The surface this binder covers combines a short stretch of helix with neighbouring strands rich in leucine-like, water-avoiding side chains, edged by polar and charged groups. It belongs to a head-tail adaptor protein from Psychrobacter, and the sequence shown may be a single domain of that protein.

Target: MVKISRGKLNTPIGILRATTTQDDYGAVISTFAQVSQTFCEWLPLSANAVIQAHTEGMTITAKLHVDLQTDINQTDQIKNLNDGQIYELITVMPVPTDNKKIIICKVSHV

The binder is a nanobody (VHH), numbered sequentially along its chain, not by an antibody scheme.

Starting design: EVQLVESGGGLVQAGGSLRLSCVASGITISTRILAWYRQPPGNERDWVATIIGSLTFYADSVKGRFTVSRDNAKNTLYLQMNSLEPEDTATYYCWDVNDNIWGQGTLVTVSS

Predicted complex (target, then binder):
């Protein structure tokens, strides 16, 4: 959050992470829970990129920029807190020179 | 066992070109998210380019000069580097994002 110098971080997101617990009978339960909240720059994908991904049988629905210090793993999910929509991460690309991470994601169908 | 092996680095004069290769074994690259990173001397690794399917993404500092591509028949990722500048001097690494596997790197030195 702190290191990006531009006022473009205007979209609140929750970072969801899988956790495991045991119930009273010893069964292992895996659930996604929000472990943190931050702000991102939410970027539209170009029409050409969406069309090309779709032609290849791939769905990509969002690109995000977050501060480099954001604790996010490839296996996490993102919840857009403005509308509640959950996204699965396709990739997280650290960009230290620009003090950011670039996240490519798709809407969750689960 | 998954391995990524970079090659094609060397010494080149400013304005020149090089093509780096990253040969994969133990995986089929066509289904992978692959990236190039570089580590300038005395600095941390920094992002260069990423390829997802046929979609490519580039750092601003290399856009228009570098092209990432893959050859699925050869199971090889490429980085074509044109109009090289001394600031491009670094060890270049390929990265299999899906399995978090890095190659050993190949050194590129650009002299003025």
């Amino acid at each position: 959050m702190v290191k990006i110098s531009r006022g473009k971080l205007n979209t609140p997101i929750g970072i969801l992470r899988a956790t495991t617990t045991q119930d009273d009978y010893g069964a292992v339960i895996s659930t996604f829970a929000q472990v943190s909240q931050t702000f991102c720059e939410w970027l539209p994908l170009s029409a050409n990129a969406v069309i090309q991904a779709h032609t290849e049988g791939m769905t990509i629905t969002a690109k995000l920029h977050v501060d480099l210090q954001t604790d996010i793993n490839q296996t996490d999910q993102i919840k857009n807190l403005n509308d509640g929509q959950i996204y699965e991460l396709i990739t997280v690309m650290p960009v230290p020179t620009d003090n950011k991470k670039i996240i490519i994601c798709k809407v969750s169908h689960v | 066992e998954v391995q990524l092996v970079e090659s094609g680095g060397g010494l080149v004069q400013a304005g020149g070109s090089l093509r780096l290769s990253c040969v994969a074994s133990g995986i089929t690259i066509s289904t992978r998210i692959l990236a190039w990173y570089r580590q300038p001397p005395g600095n941390e690794r920094d992002w260069v380019a990423t390829i997802i399917g046929s979609l490519t993404f580039y750092a601003d500092s290399v856009k228009g000069r570098f092209t990432v591509s893959r050859d699925n028949a050869k199971n090889t990722l490429y980085l074509q580097m044109n109009s090289l500048e001394p600031e491009d001097t670094a060890t270049y690494y390929c990265w299999d994002v899906n399995d978090n596997i890095w190659g050993q790197g190949t050194l590129v030195t650009v002299s003025s």

Every structure here is a model, and every verdict on binding is a prediction drawn from it, not a measurement. Each round changes the baseline, the best design so far, and is compared with it. Target residues are marked as such, and all others belong to the binder.

Problem: In which direction does L55V, in CDR2, move binding?

Solution: Upward, by prediction, and the variant becomes the baseline. Leu55 rests against Ala49 and Gln52 of the target helix. Valine keeps both and adds target Ala53. Alanines offer a shallow nonpolar surface, which a shorter, branched side chain probably fits more snugly.

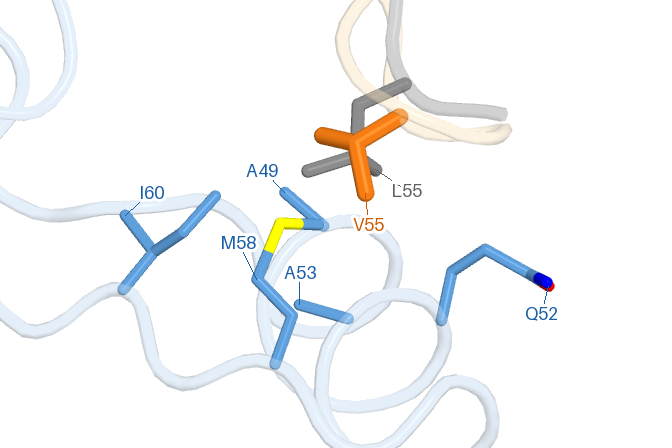
L55V, with the old side chain in gray, the new one in orange, and target Ala49, Gln52, Ala53, Met58 and Ile60 in blue. Throughout, dashed lines are the polar contacts of just the one model drawn; the text goes by what most predictions agree on, which may be fewer bonds.

Problem: How do R32Y in CDR1, S54G in CDR2 and N100Q in CDR3 together affect the favourability of binding?

Solution: It is predicted to go down, so the baseline stays. Tyr32 only grazes target Met58, and position 100 has no lasting contact either way. Gly54 lacks serine's side-chain hydrogen bond to target Glu56, though its backbone bonds to target Gln52 and Glu56, and Arg70 gains a salt bridge to the latter. Ile33 loses target Thr91 and Ile52 loses target Met58. That lost packing may be the cost, but no single change can be blamed.

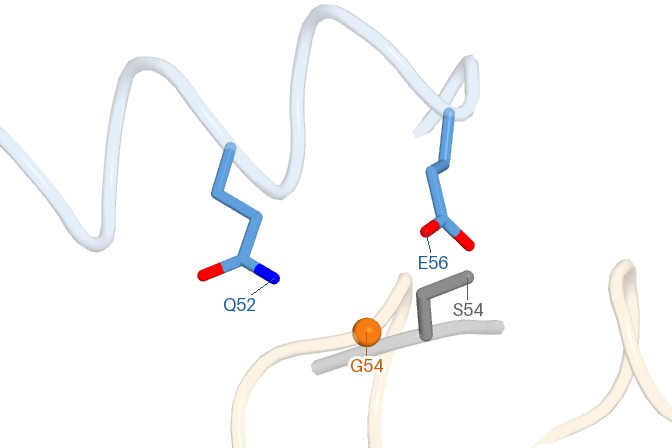
S54G beside target Gln52 and Glu56.

Problem: Does S54G alone disrupt association with the target?

Solution: No, predicted association is about the same, and the baseline stays. Glycine gives up serine's contact with target Gln52 and its side-chain bond to target Glu56, but keeps the backbone bond. Arg70 again pairs with that glutamate, while Asp60 comes near the like-charged target Asp98. Gains and losses appear to cancel.

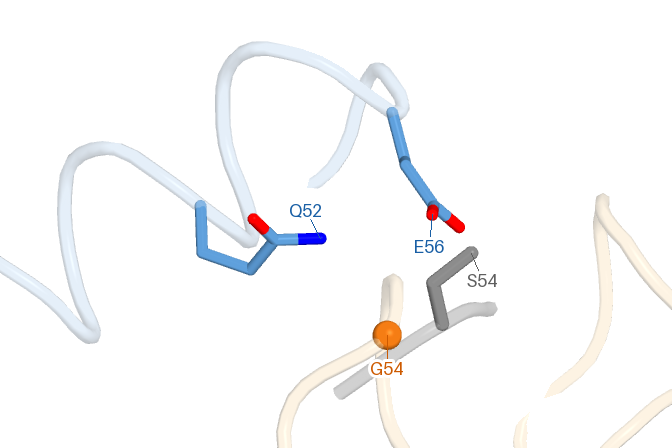
S54G with target Gln52 and Glu56.

Problem: What would you expect from G53S in CDR2 with W95V in CDR3?

Solution: Expect much weaker binding, with no reliable placement in the model; the pair is dropped. Gly53 only brushes target Glu56, and Trp95 target Val92, so their contacts explain little. Glycine may permit a tight turn and tryptophan may support the nanobody's own structure, but these effects are not separated.

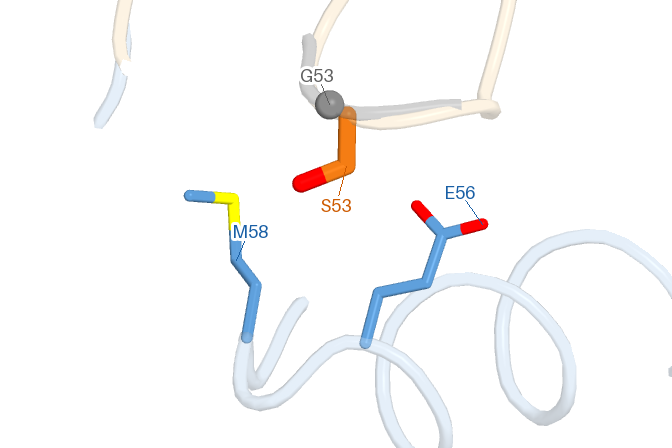
G53S near target Glu56 and Met58.

Problem: If we make S54I and V55G in CDR2, do we lose affinity?

Solution: Yes, predicted affinity falls sharply, the complex becomes uncertain, and the baseline stays. Isoleucine cannot replace the side-chain bond from Ser54 to target Glu56, and glycine has nothing to lay against target Ala49, Gln52 and Ala53. Since S54G is tolerated, added bulk at 54 or lost packing at 55 seems likelier to matter than the missing hydroxyl.

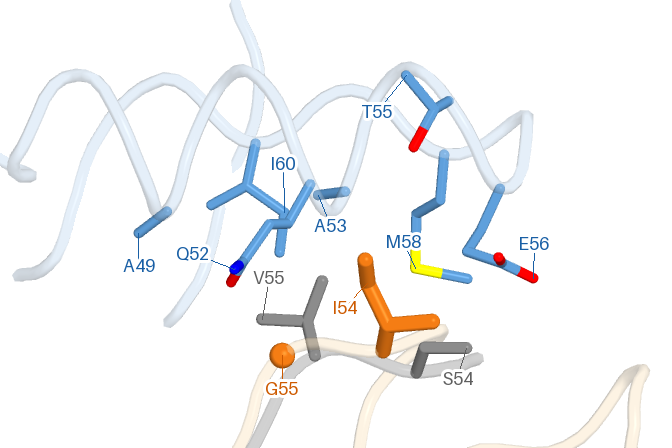
S54I and V55G beside target Ala49, Gln52, Ala53 and Glu56.

Problem: Which way does binding move with S54G, V55L and, in CDR3, V97F?

Solution: Steeply downward in the prediction, which finds no trustworthy arrangement, so nothing is kept. Gly54 alone is neutral, and Leu55 restores the starting residue against the target helix. Phenylalanine puts a large ring where Val97 lightly meets the polar target Gln74 and Thr91. Crowding there is plausible, although V97F is not isolated.

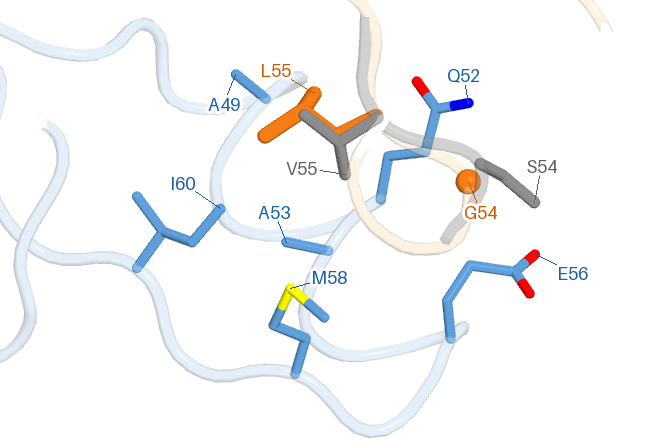
V55L and S54G beside target Ala49, Gln52, Ala53 and Glu56.

Problem: What do I52L and F57K, both in CDR2, do to the favourability of binding?

Solution: It is predicted to drop greatly, leaving the binder's position unresolved and the baseline unchanged. Ile52 sits against target Met58 and Ile90, and Phe57 against target Leu45 and Ile104. Leucine reshapes one nonpolar contact while lysine brings a charge to the other, and either could be responsible.

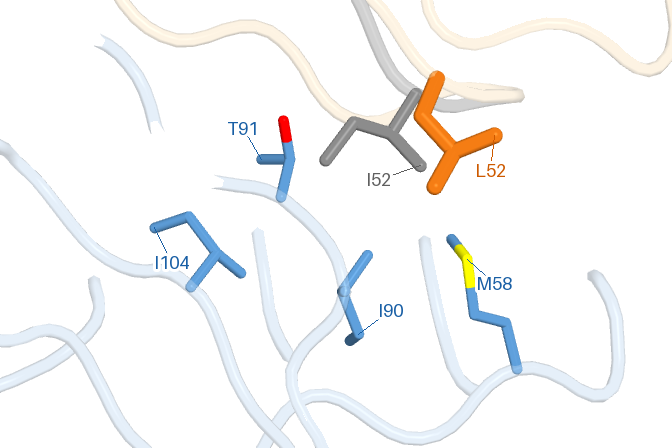
I52L laid onto the earlier design's pose, with target Met58, Ile90, Thr91 and Ile104.

Problem: Does V97N disrupt association?

Solution: No, modelled association is essentially unaffected, and Val97 stays. Asparagine turns valine's faint contacts with target Gln74 and Thr91 into hydrogen bonds. Polar groups must shed water to form such bonds, which may be why these bring no net gain here.

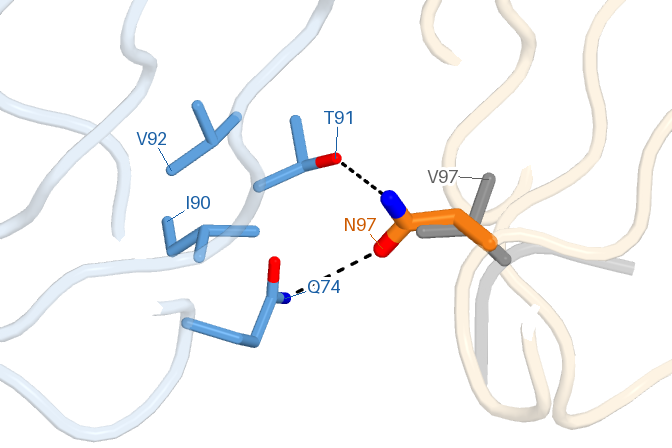
V97N among target Gln74, Ile90, Thr91 and Val92.

Problem: What would you expect from G53I with F57Y, both in CDR2?

Solution: Expect far weaker binding, with no dependable model of the complex; both are discarded. Isoleucine adds bulk where Gly53 skims target Glu56, and tyrosine adds a hydroxyl to the ring lying on target Leu45 and Ile104. This round cannot divide the blame.

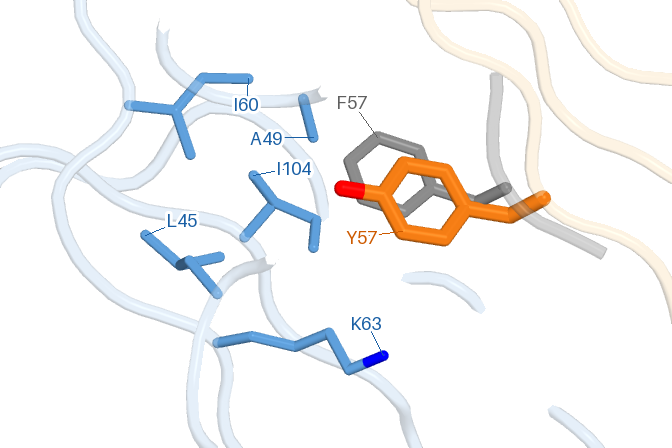
F57Y near target Leu45, Ile60, Lys63 and Ile104.

Problem: If we make I33V in CDR1 and F57N in CDR2, do we lose affinity?

Solution: Yes, computed affinity falls heavily, no convincing complex emerges, and the baseline stays. Valine shortens the side chain touching target Ile90 and Thr91, while asparagine replaces the ring on target Leu45 and Ile104 with a small amide. Both plausibly reduce nonpolar coverage.

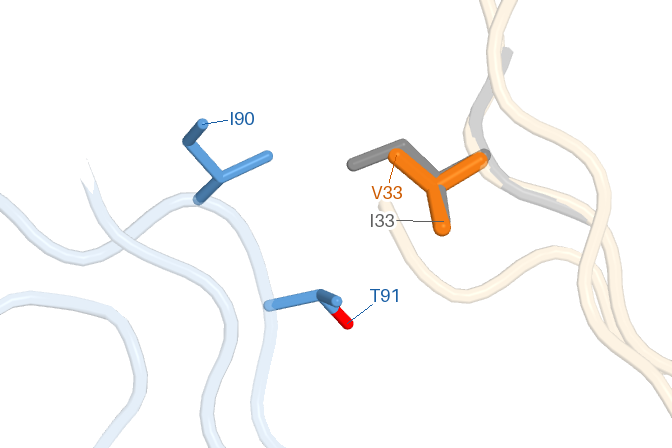
I33V laid onto the earlier design's pose, with target Ile90 and Thr91.

Problem: In which direction does T50I, in CDR2, move binding?

Solution: Downward, by prediction, so Thr50 stays. Isoleucine keeps threonine's contact with target Met93 and reaches target Thr91, but Ile33 loses its own hold on that residue. In this setting the extra bulk may just displace a neighbour.

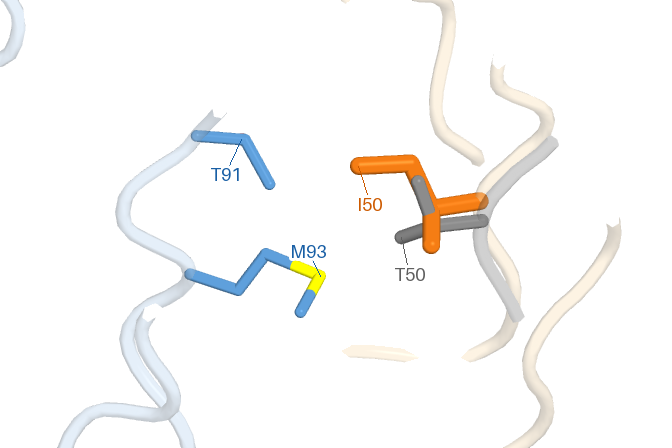
T50I beside target Thr91 and Met93.

Problem: How does F57L affect the favourability of binding?

Solution: It goes down in the model, and the change is dropped. Leucine still meets target Ile104 but no longer target Leu45, and Asp46 loses its packing against target Thr97. Leucine has suitable chemistry but seems too small to span the patch.

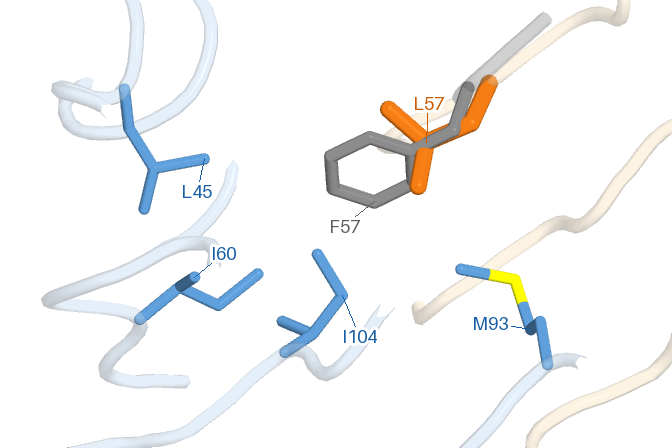
F57L with target Leu45, Ile60, Met93 and Ile104.

Problem: Does F57P disrupt association?

Solution: Yes, severely according to the prediction, which cannot settle on a bound position; Phe57 stays. Proline probably cannot reach across target Leu45 and Ile104, and it also constrains the backbone of CDR2.

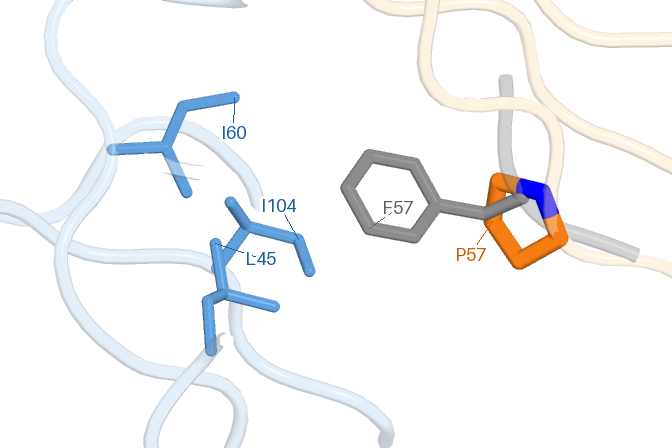
F57P facing target Leu45, Ile60 and Ile104.

Problem: What would you expect from F57Y alone?

Solution: Expect much weaker binding, again without a reliable modelled complex, so the baseline stays. Tyrosine differs only by a hydroxyl, which may be crowded or lack a partner near target Leu45 and Ile104. This change could by itself account for the result with G53I, leaving that one's effect unknown.

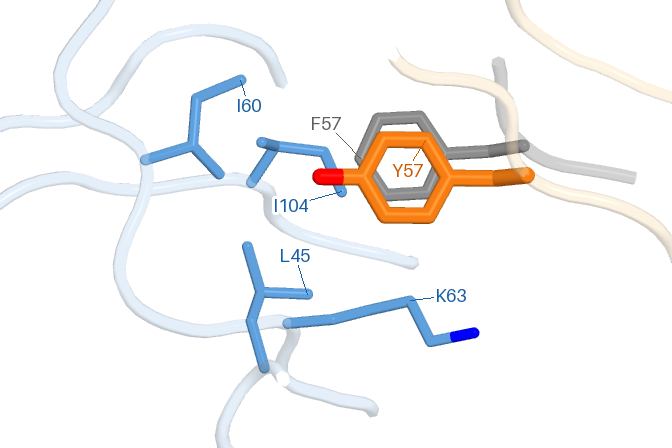
F57Y with target Leu45, Ile60, Lys63 and Ile104.

Problem: If we make V97D, do we lose affinity?

Solution: Yes, predicted affinity falls, the placement is uncertain, and Val97 stays. Aspartate resembles the tolerated asparagine in shape, but it is charged and its side chain cannot donate hydrogen bonds. The neutral target Gln74 and Thr91 may compensate poorly for burying that charge.

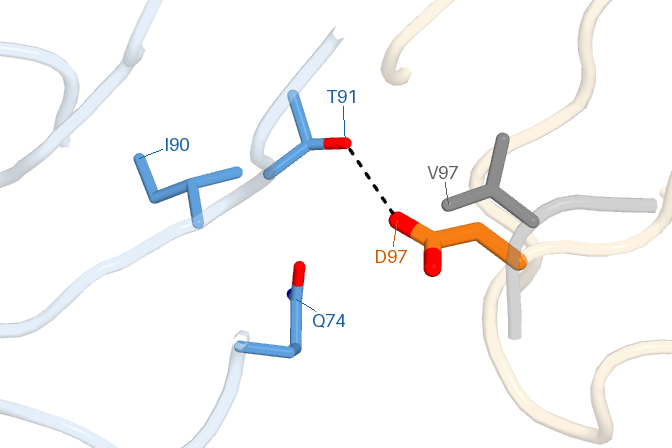
V97D near target Gln74, Ile90 and Thr91.

Problem: Which way does binding move with R32Y, V97N and N100Q together?

Solution: Upward in the prediction, and all three enter the baseline. Asn97 now hydrogen bonds to target Thr91 and the backbone of target Ile90. Gln100 brushes target Gln74, while Tyr32, like the arginine before it, has no lasting contact.

The framework adjusts too. Trp47 gains a backbone-to-backbone bond with target Pro94, and Tyr37 trades its bond to that proline for packing. Ile33 loses target Thr91, Asp46 loses packing on target Thr97, and Asp60 nears target Asp98. Because V97N alone is neutral, the gain appears to depend on the combination.

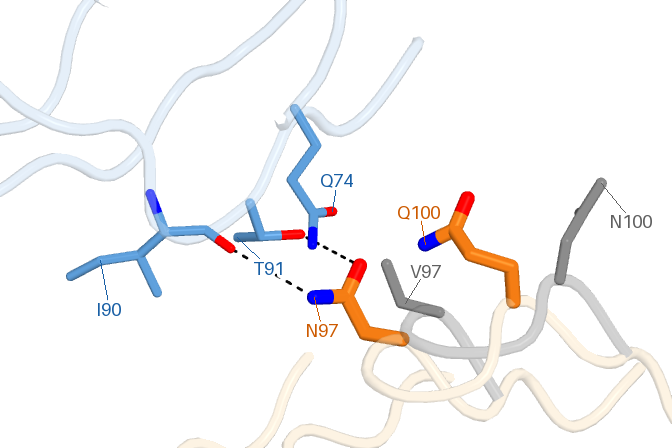
V97N and N100Q with target Gln74, Ile90 and Thr91.

Problem: How does N97V affect the favourability of binding now?

Solution: It is predicted to fall steeply, with no credible bound arrangement, so Asn97 stays. Valine cannot make the side-chain bonds to target Ile90 and Thr91. It serves as well as asparagine in the earlier baseline, so the need for the amide seems to arise alongside Tyr32 and Gln100.

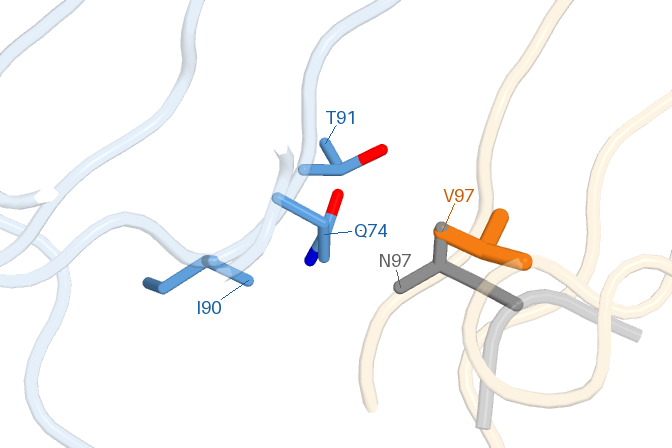
N97V beside target Gln74, Ile90 and Thr91.

Problem: Does N97S disrupt association?

Solution: Yes, modelled association suffers greatly, and the baseline stays. Serine bonds to target Gln74 and Thr91, while Ile33 and Asp46 regain their packing. However, the bond to the target Ile90 backbone disappears, as does that between Trp47 and target Pro94. Where the bonds land may matter more than simply having them, though the contacts hardly explain so large a drop.

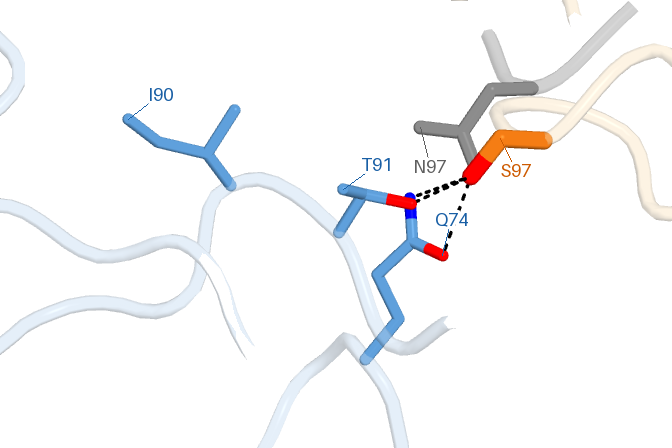
N97S beside target Gln74, Ile90 and Thr91.

Problem: What would you expect from T50I with S54G on this baseline?

Solution: Expect stronger binding, according to the model; both changes are kept. Ile50 adds target Thr91 to its contact with target Met93, and Gly54 bonds to target Gln52 and Glu56 through its backbone alone. Ile52 reaches target Ile104, and Asp46 gains packing and a bond to the backbone of target Thr97, while Tyr37 loses target Pro94. Neither change helps singly on the earlier baseline. Ile33 has already left target Thr91, so Ile50 may now have no neighbour to displace, but the credit belongs to the pair.

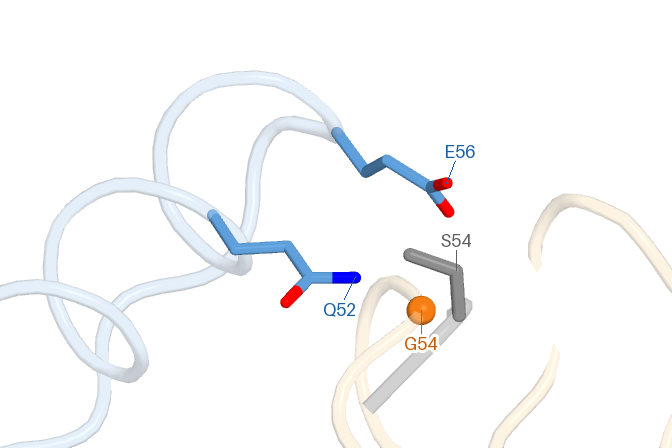
S54G against target Gln52 and Glu56.

The best design overall carries R32Y, T50I, S54G, L55V, V97N and N100Q. It is predicted to bind far better than the start, with a confidently modelled interface.

Final design: EVQLVESGGGLVQAGGSLRLSCVASGITISTYILAWYRQPPGNERDWVAIIIGGVTFYADSVKGRFTVSRDNAKNTLYLQMNSLEPEDTATYYCWDNNDQIWGQGTLVTVSS

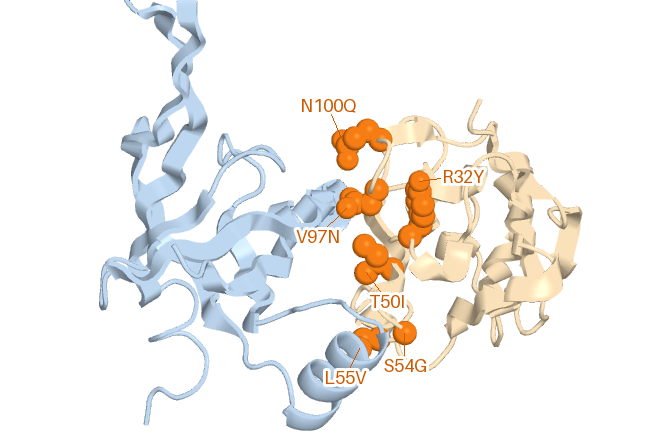
The whole final complex, with the target in pale blue, the binder in pale orange and side chains that differ from the start as orange spheres.

Against this target, the predictions favor well-fitted nonpolar side chains on the nonpolar patch. Phe57 covers target Leu45, Ile60 and Ile104, Trp47 covers target Met93, Val95 and Ile102, and Ile52 meets target Ile104. Ile50 suits target Thr91 and Met93, though it helps only in combination. Along the target helix, they favor compact valine at 55 and a small residue at 54 whose backbone can bond to target Gln52 and Glu56.

At the polar edge, they favor a neutral amide at 97, bonded to target Thr91 and the Ile90 backbone, in company with Tyr32 and Gln100. In the final model Gln100 bonds to target Gln74 and Asp46 to target Thr97, while Arg70 and Asp60 form salt bridges with target Glu56 and Lys100, respectively.

The predictions disfavor leucine, proline and even tyrosine at 57, aspartate at 97, and valine or serine there once Tyr32 and Gln100 are present. Larger residues at 53 and 54 fare badly too, but only alongside other changes, so that warning is less certain.